Designing a minibinder against a polymerase nucleotidyl transferase domain

The target is a small protein containing a polymerase nucleotidyl transferase domain. Its binding site centers on a strand running through D74, L75 and F76, flanked by helices that carry F55 and V56 on one side and M86 and F93 on the other.

Target sequence: MMPMPTVEQKIRWLVDDLQAYGPERIILFGSAARGEDDEASDLDVVIVKRTSTPFVQRGVDAVRHLRPALGAVDLFVYTPEEFQRMIEDESPFLQRAVTEGRVLYEKAA

Starting binder: SEEEEELTLDELFEELREKLKDLELSDSEILDAYAEFMEEVKAIIGALADEDEDFYYYYYSGFFSGEEAPELKKLFDEIIDKVVERMKERKRRR

Predicted starting complex, target first:
């Protein structure tokens, strides 16, 4: 049923599992986004999601949707307004994530 | 305090928030600080998880209760201080 997952299979699972969380956008960044990941490395993910939850809790809320076979996933969740403002302010973190990032999912406007 | 032995992400973020309080950072700058703190924390947890998979459960729960909790707290406090200094430097440049 479930062979050992490749990175691309983990990406597929990640997007599928996060649908119940209700994201507006999912961005993969880091080595997996660049296709340089032949090892079982962590997935680095920015999620854009409308929420009133404080930032520090959002990762915990999102990770509850993920199947354990995904292993370590680094989740950073921003509201659309936060994401837009950080892009405008040239956030060092978010600028790096967007520059090397690969959009995995975007909700239709 | 003589409370032990539990280490939560909530407590660490509260400490970070308190230390950033007097810097008058914008919302974006605070979120940068949080992201940079989390990156450093996750790198340490990832390295530990390579040796002992029980550390993955700590990261997912946001909670650690074990013999290593005091040592991890020291390490994460050092990361907090590093991030605070970085934000101070950025503010002086702008």
């Amino acid at each position: 049923m479930m062979p050992m997952p490749t990175v691309e299979q983990k990406i597929r699972w990640l997007v599928d599992d996060l649908q119940a969380y209700g994201p507006e956008r999912i961005i993969l960044f880091g080595s997996a986004a660049r296709g340089e990941d032949d090892e079982a490395s962590d997935l680095d993910v920015v999620i854009v999601k409308r929420t009133s939850t404080p930032f520090v809790q959002r990762g915990v809320d999102a990770v509850r949707h993920l199947r354990p076979a995904l292993g370590a996933v680094d989740l950073f969740v921003y509201t659309p307004e936060e994401f837009q403002r950080m892009i405008e302010d040239e956030s060092p973190f978010l600028q790096r994530a967007v520059t090397e990032g690969r959009v995995l999912y975007e909700k239709a406007a | 305090s003589e409370e032990e032995e539990e280490l939560t992400l909530d407590e660490l973020f509260e400490e970070l928030r308190e230390k950033l309080k007097d810097l008058e950072l914008s919302d974006s700058e605070i979120l940068d600080a949080y992201a940079e703190f989390m990156e450093e924390v996750k790198a340490i947890i990832g390295a530990l998880a390579d040796e002992d998979e029980d550390f993955y459960y700590y990261y997912y729960s946001g909670f650690f209760s074990g013999e290593e909790a005091p040592e991890l707290k020291k390490l994460f406090d050092e990361i907090i201080d590093k991030v605070v200094e970085r934000m101070k430097e950025r503010k002086r440049r702008r």

The binder is a 94-residue helical protein that meets the site mainly through its second helix. All structures here, and every rise or fall in binding, come from computation and have not been checked by experiment. Each variant is built on and compared with the baseline, the best design so far. Mutations are always in the binder.

The first variant is D32→Q + A35→W. Binder D32 hydrogen-bonds to target S91, and A35 sits against target F76 and F93. Predicted affinity is far lower, and the binder has no reliable placement. A likely cause is that tryptophan cannot fit where a methyl group meets two rings, although the mutations are not separated.

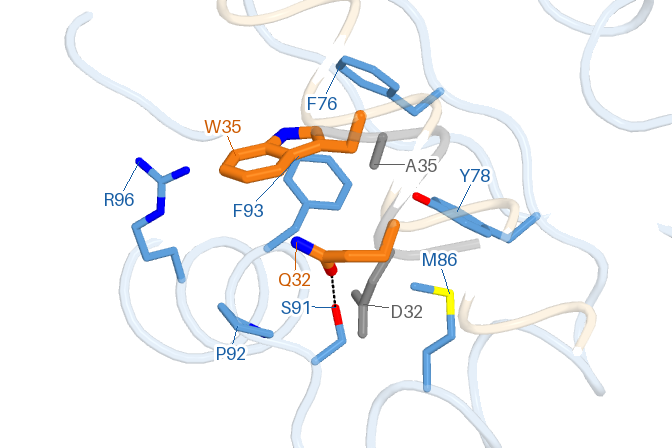
D32→Q + A35→W near target F76, S91 and F93, with old side chains in gray, new ones in orange and target residues in blue. Here and below, any dashes link polar atoms that lie close in one sampled model; the text counts only contacts that most of the models share.

Next comes L31→D + A35→L. Binder L31 nestles among target F55, Y78, E82 and M86, with A35 nearby on F76 and F93. This pair gives a far lower predicted affinity and no trustworthy complex. Aspartate would bring charge into a mostly oily pocket beside the acidic E82, while leucine may crowd the rings.

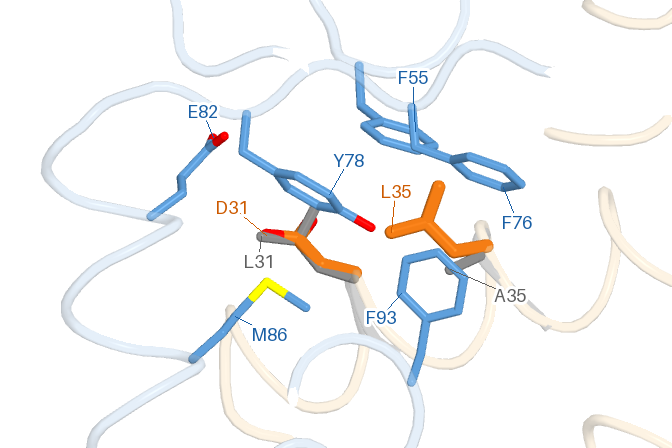
L31→D + A35→L, overlaid on the earlier design's pose, near target F55, F76, Y78, M86 and F93.

In D10→Q + L31→M + D32→E + R90→K, binder L31 and D32 again hold their pocket and S91, while D10 grazes target V56 and Q57, and R90 grazes P92. Predicted affinity falls sharply. With the binding geometry unresolved, contacts cannot explain why such mild changes cost so much, though the pocket may prefer leucine's branched shape.

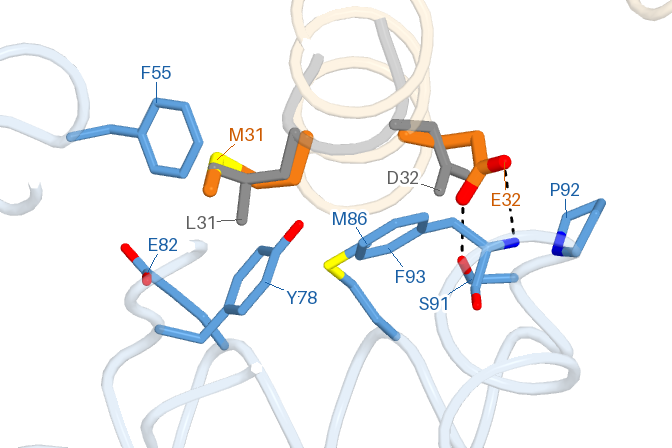
L31→M + D32→E near target F55, Y78, M86 and S91.

M38→Q + G46→R changes a methionine that only brushes target F76 and a glycine with no lasting contact. Predicted affinity is higher, and this becomes the baseline. Binder Q38 lies against F76 and hydrogen-bonds to target D74 and the backbone of L75. R46 forms a salt bridge with target D42 and a hydrogen bond to the backbone of A40. Elsewhere, binder D10 now bonds to target Q57. Both new side chains plausibly help by satisfying polar groups that the old ones could not.

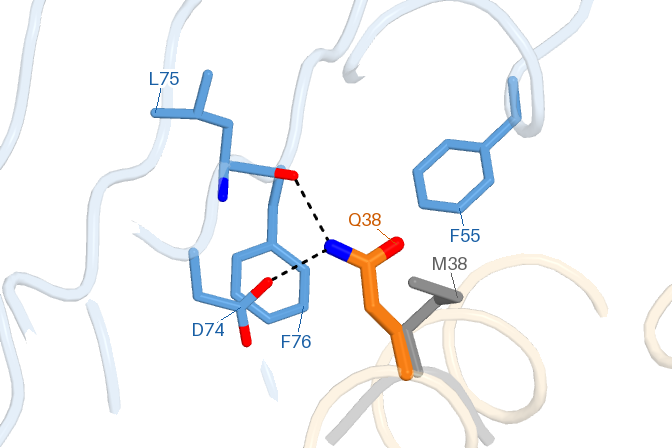
M38→Q beside target F55, D74, L75 and F76.

Y34→F + Y60→L replaces tyrosines resting on target F55 and V63, respectively. Predicted affinity is about the same, so the baseline stays. Binder F34 keeps the F55 contact, suggesting that the hydroxyl is dispensable, while L60 only skims target V60, V63 and V73.

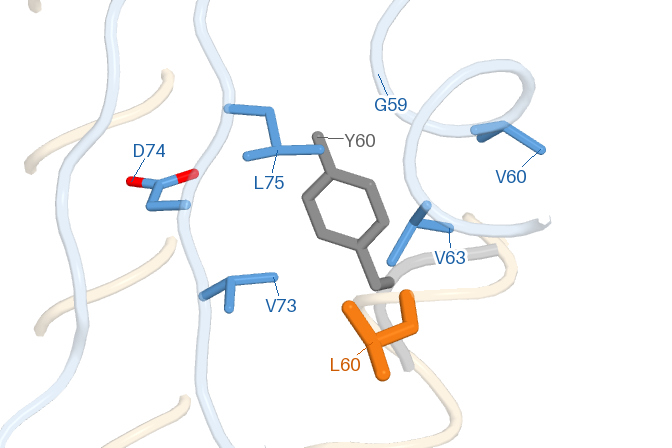
Y60→L near target V60, V63 and V73.

The following variant is F13→T + A35→Y. Binder F13 covers target F55 and V56, and A35 faces F76 and F93. The result is a far lower predicted affinity, without a dependable pose. Threonine probably covers too little of the hydrophobic patch, and tyrosine probably needs more room than position 35 offers.

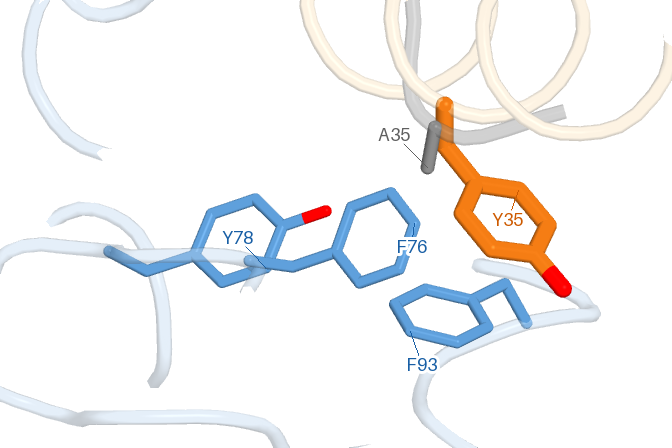
A35→Y beside target F76, Y78 and F93.

L31→F + Y34→M + A35→L + S61→F alters three residues lying against the target's F55, Y78, F76 and F93 rings, plus a serine with no persistent contact. Predicted affinity drops steeply, and the binder finds no convincing position. No single mutation can be blamed, but every change at 31 or 35 has accompanied this result, which suggests a tight fit.

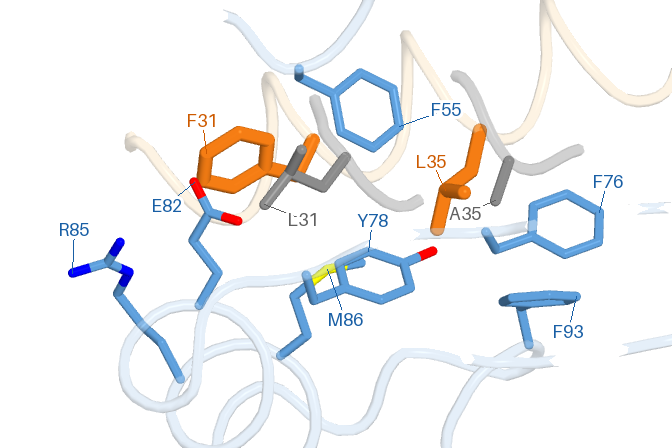
L31→F + A35→L among target F55, F76, Y78, M86 and F93.

R46→Q + Y60→Q replaces the arginine paired with target D42 and the tyrosine on V63. Predicted affinity is essentially unchanged, and the baseline is kept. Both glutamines make only glancing contacts, but binder K42 picks up a salt bridge to target D42 and Y59 bonds to D74, perhaps compensating. R46 thus looks replaceable, hinting that Q38 matters more in the earlier gain.

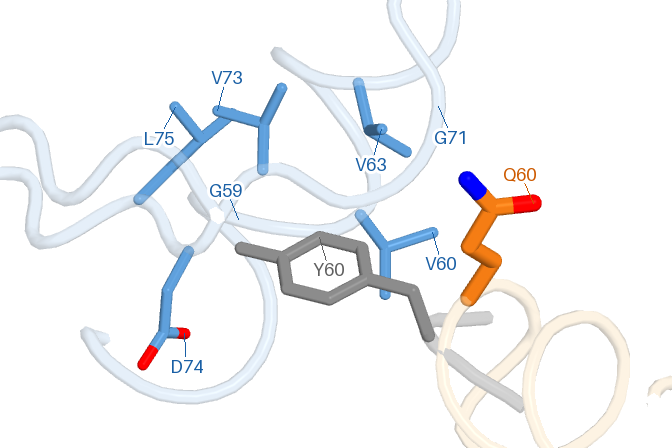
Y60→Q near target V60, V63 and G71.

With F13→L + K42→Q, the residues at stake are the ring over target F55 and V56 and the lysine alongside D74. Predicted affinity is lower. Binder Q42 still touches D74, but L13 reaches only V56. Losing the ring contact with F55 is a likely cost, and removing a positive charge near acidic residues may add to it.

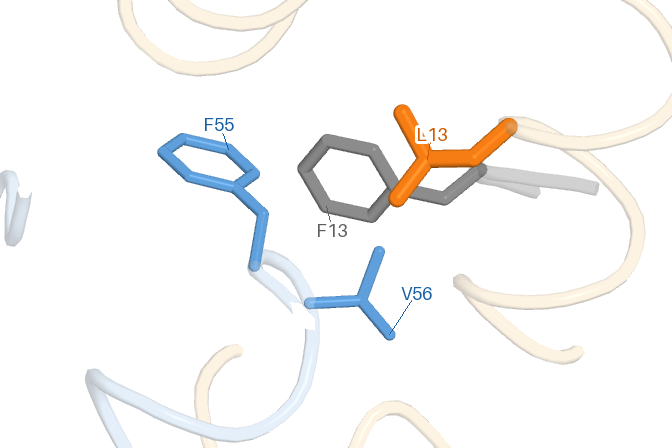
F13→L beside target F55 and V56.

F13→L + D32→E + Y34→F + Y60→L changes residues touching target F55 and V56, S91, F55 and V63, in that order. Here too predicted affinity is lower. Binder E32 keeps the S91 bond and reaches P92 and F93, while F34 and L60 keep their partners. L13 again misses F55, and Q38 loses its bond to D74. Since the two tyrosine mutations were neutral together, the recurring F13→L is the leading suspect.

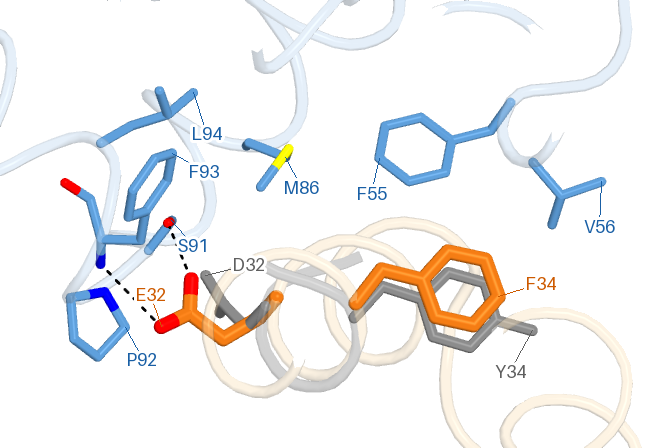
D32→E + Y34→F near target F55, S91, P92 and F93.

Next is S28→N + Q38→I + E39→R + Y56→R. Binder S28 touches target M86 and bonds to D89, and Q38 bonds to D74 and L75. E39 lies across F76 and F93 while forming a salt bridge with R96, and Y56 rests on A72. Predicted affinity is far lower. N28 retains the D89 bond and R56 pairs with target D42, but I38 cannot make glutamine's hydrogen bonds, and R39 loses both F93 and R96. Those central losses probably outweigh the new salt bridge.

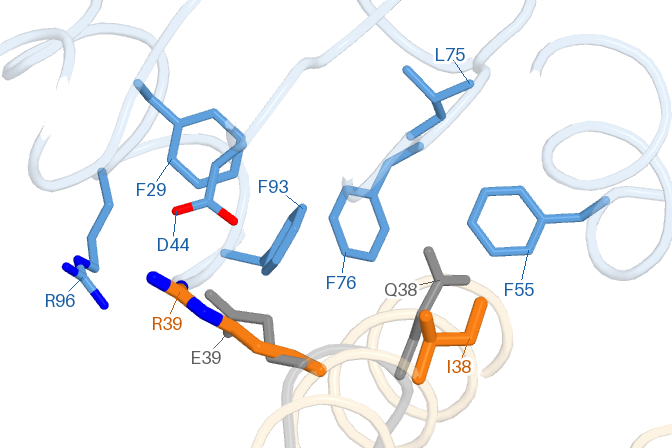
E39→R + Q38→I near target L75, F76, F93 and R96.

In D10→A + D32→Q + Y34→F + Y57→W, binder D10 bonds to target Q57, D32 bonds to S91, Y34 leans on F55, and Y57 has no stable contact. Predicted affinity comes out higher, making this the new baseline. Q32 trades S91 for contact with P92 and F93, including a hydrogen bond to the F93 backbone, and binder Y59 bonds to target D74. F34 stays on F55, A10 grazes V56, and W57 remains unengaged. Glutamine's longer reach may help, though no mutation is isolated. Its acceptance here also points to A35→W as the problem in the first variant.

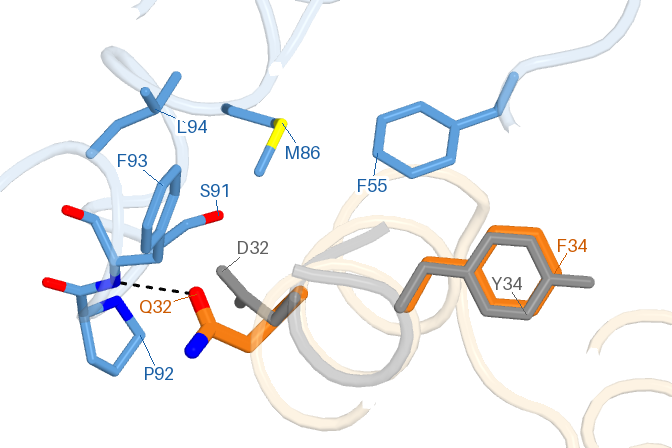
D32→Q + Y34→F near target F55, S91, P92 and F93.

A10→L + S26→K + E39→A + S61→V changes three residues that lightly touch target V56, D89 and V60, along with the glutamate spanning F76, F93 and R96. Predicted affinity is much lower. Binder A39 loses all three partners, the pose shifts, and F13 comes away from target F55 and V56. E39 may help hold the binder in register, although the other mutations could also move it.

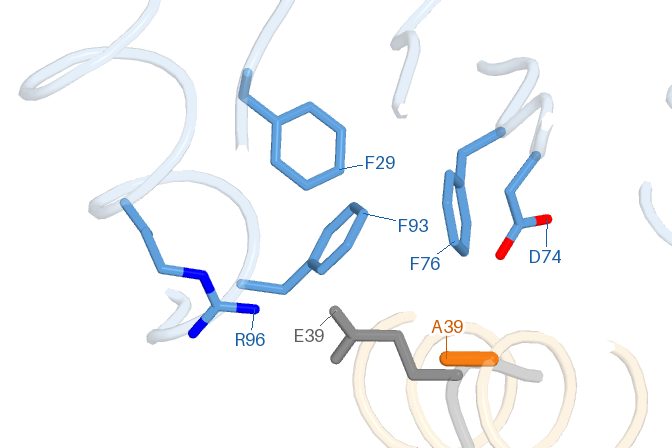
E39→A near target D74, F76, F93 and R96.

E39→M + I45→K replaces that same glutamate and an isoleucine with no sustained contact. Predicted affinity goes down. Binder M39 preserves the packing against target F76 and F93 but cannot pair with R96. K45 forms a salt bridge with target D74, while Q38 and Y59 lose their bonds to it, so the lysine may be displacing existing partners.

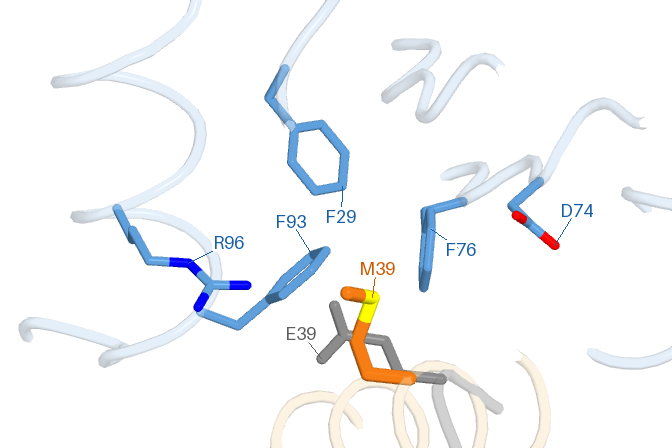
E39→M near target F76, F93 and R96.

In I45→K + Y60→L, the isoleucine is again unengaged, while binder Y60, in this baseline, both touches target V63 and bonds to the V73 backbone. Predicted affinity is lower. L60 keeps only the V63 contact. K45 again pairs with target D74, and binder Y59 and K42 again lose their bonds to D74 and V73. Because Y60→L was tolerated earlier, K45 is the likelier cause, though the lost tyrosine bond may contribute.

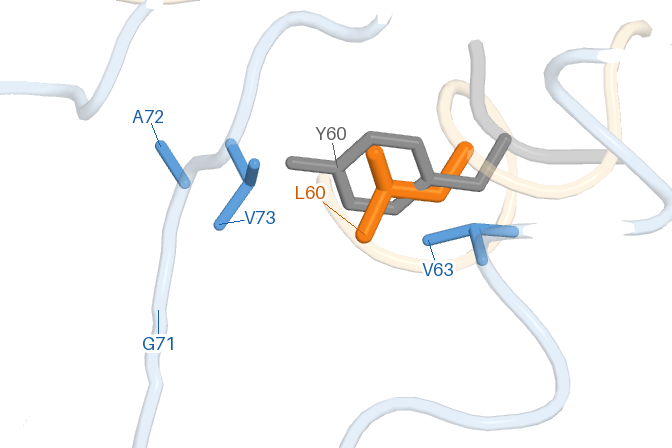
Y60→L near target V63, A72 and V73.

E39→D + Y56→L shortens the glutamate that reaches target F76, F93 and R96 and replaces the tyrosine on A72. A large fall in predicted affinity follows. Binder L56 still meets A72, but D39 loses the glutamate's contacts and sits close to target D44 and D74. With one fewer carbon, it probably leaves its negative charge among like charges, short of R96.

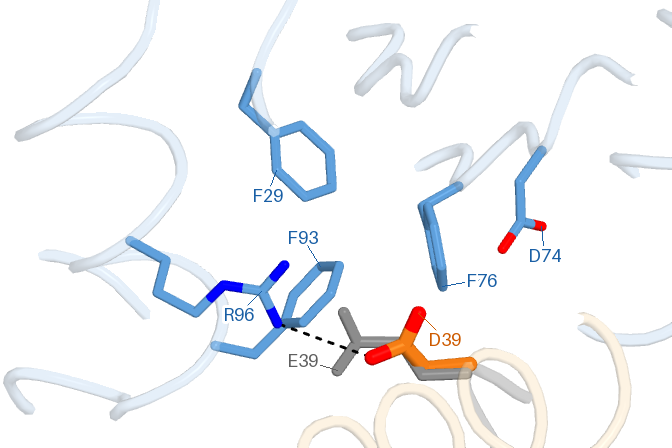
E39→D near target D74, F76, F93 and R96.

The best design therefore carries D10→A + D32→Q + Y34→F + M38→Q + G46→R + Y57→W. Its predicted affinity is far higher than that of the starting binder, and its interface is modelled with confidence.

Final binder: SEEEEELTLAELFEELREKLKDLELSDSEILQAFAEFQEEVKAIIRALADEDEDFYWYYYSGFFSGEEAPELKKLFDEIIDKVVERMKERKRRR

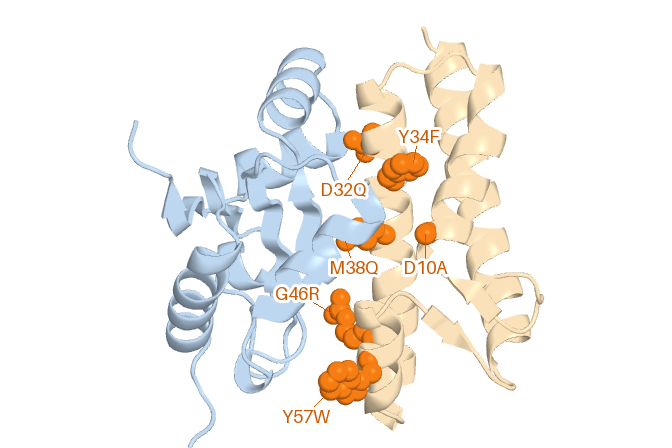
The whole final complex, with the target in pale blue, the binder in pale orange and side chains that differ from the start as orange spheres.

The predictions favor a closely fitted hydrophobic core: phenylalanine at binder position 13 over target F55 and V56, leucine at 31 among F55, Y78 and M86, an aromatic ring at 34 on F55, and alanine at 35 against F76 and F93. Around it, they favor polar side chains of the right length: glutamine at 32 for the F93 backbone, glutamine at 38 for D74 and L75, and glutamate at 39 to cross the rings and reach R96. Binder S28 and K42 add contacts to target D89 and D74, while positions 46 and 60 appear more forgiving.

Most of these preferences are inferred from combined mutations. They argue against bulk at 35, replacing L31 or E39, shrinking F13, and adding a lysine at 45, where a new salt bridge seems to cost more than it brings.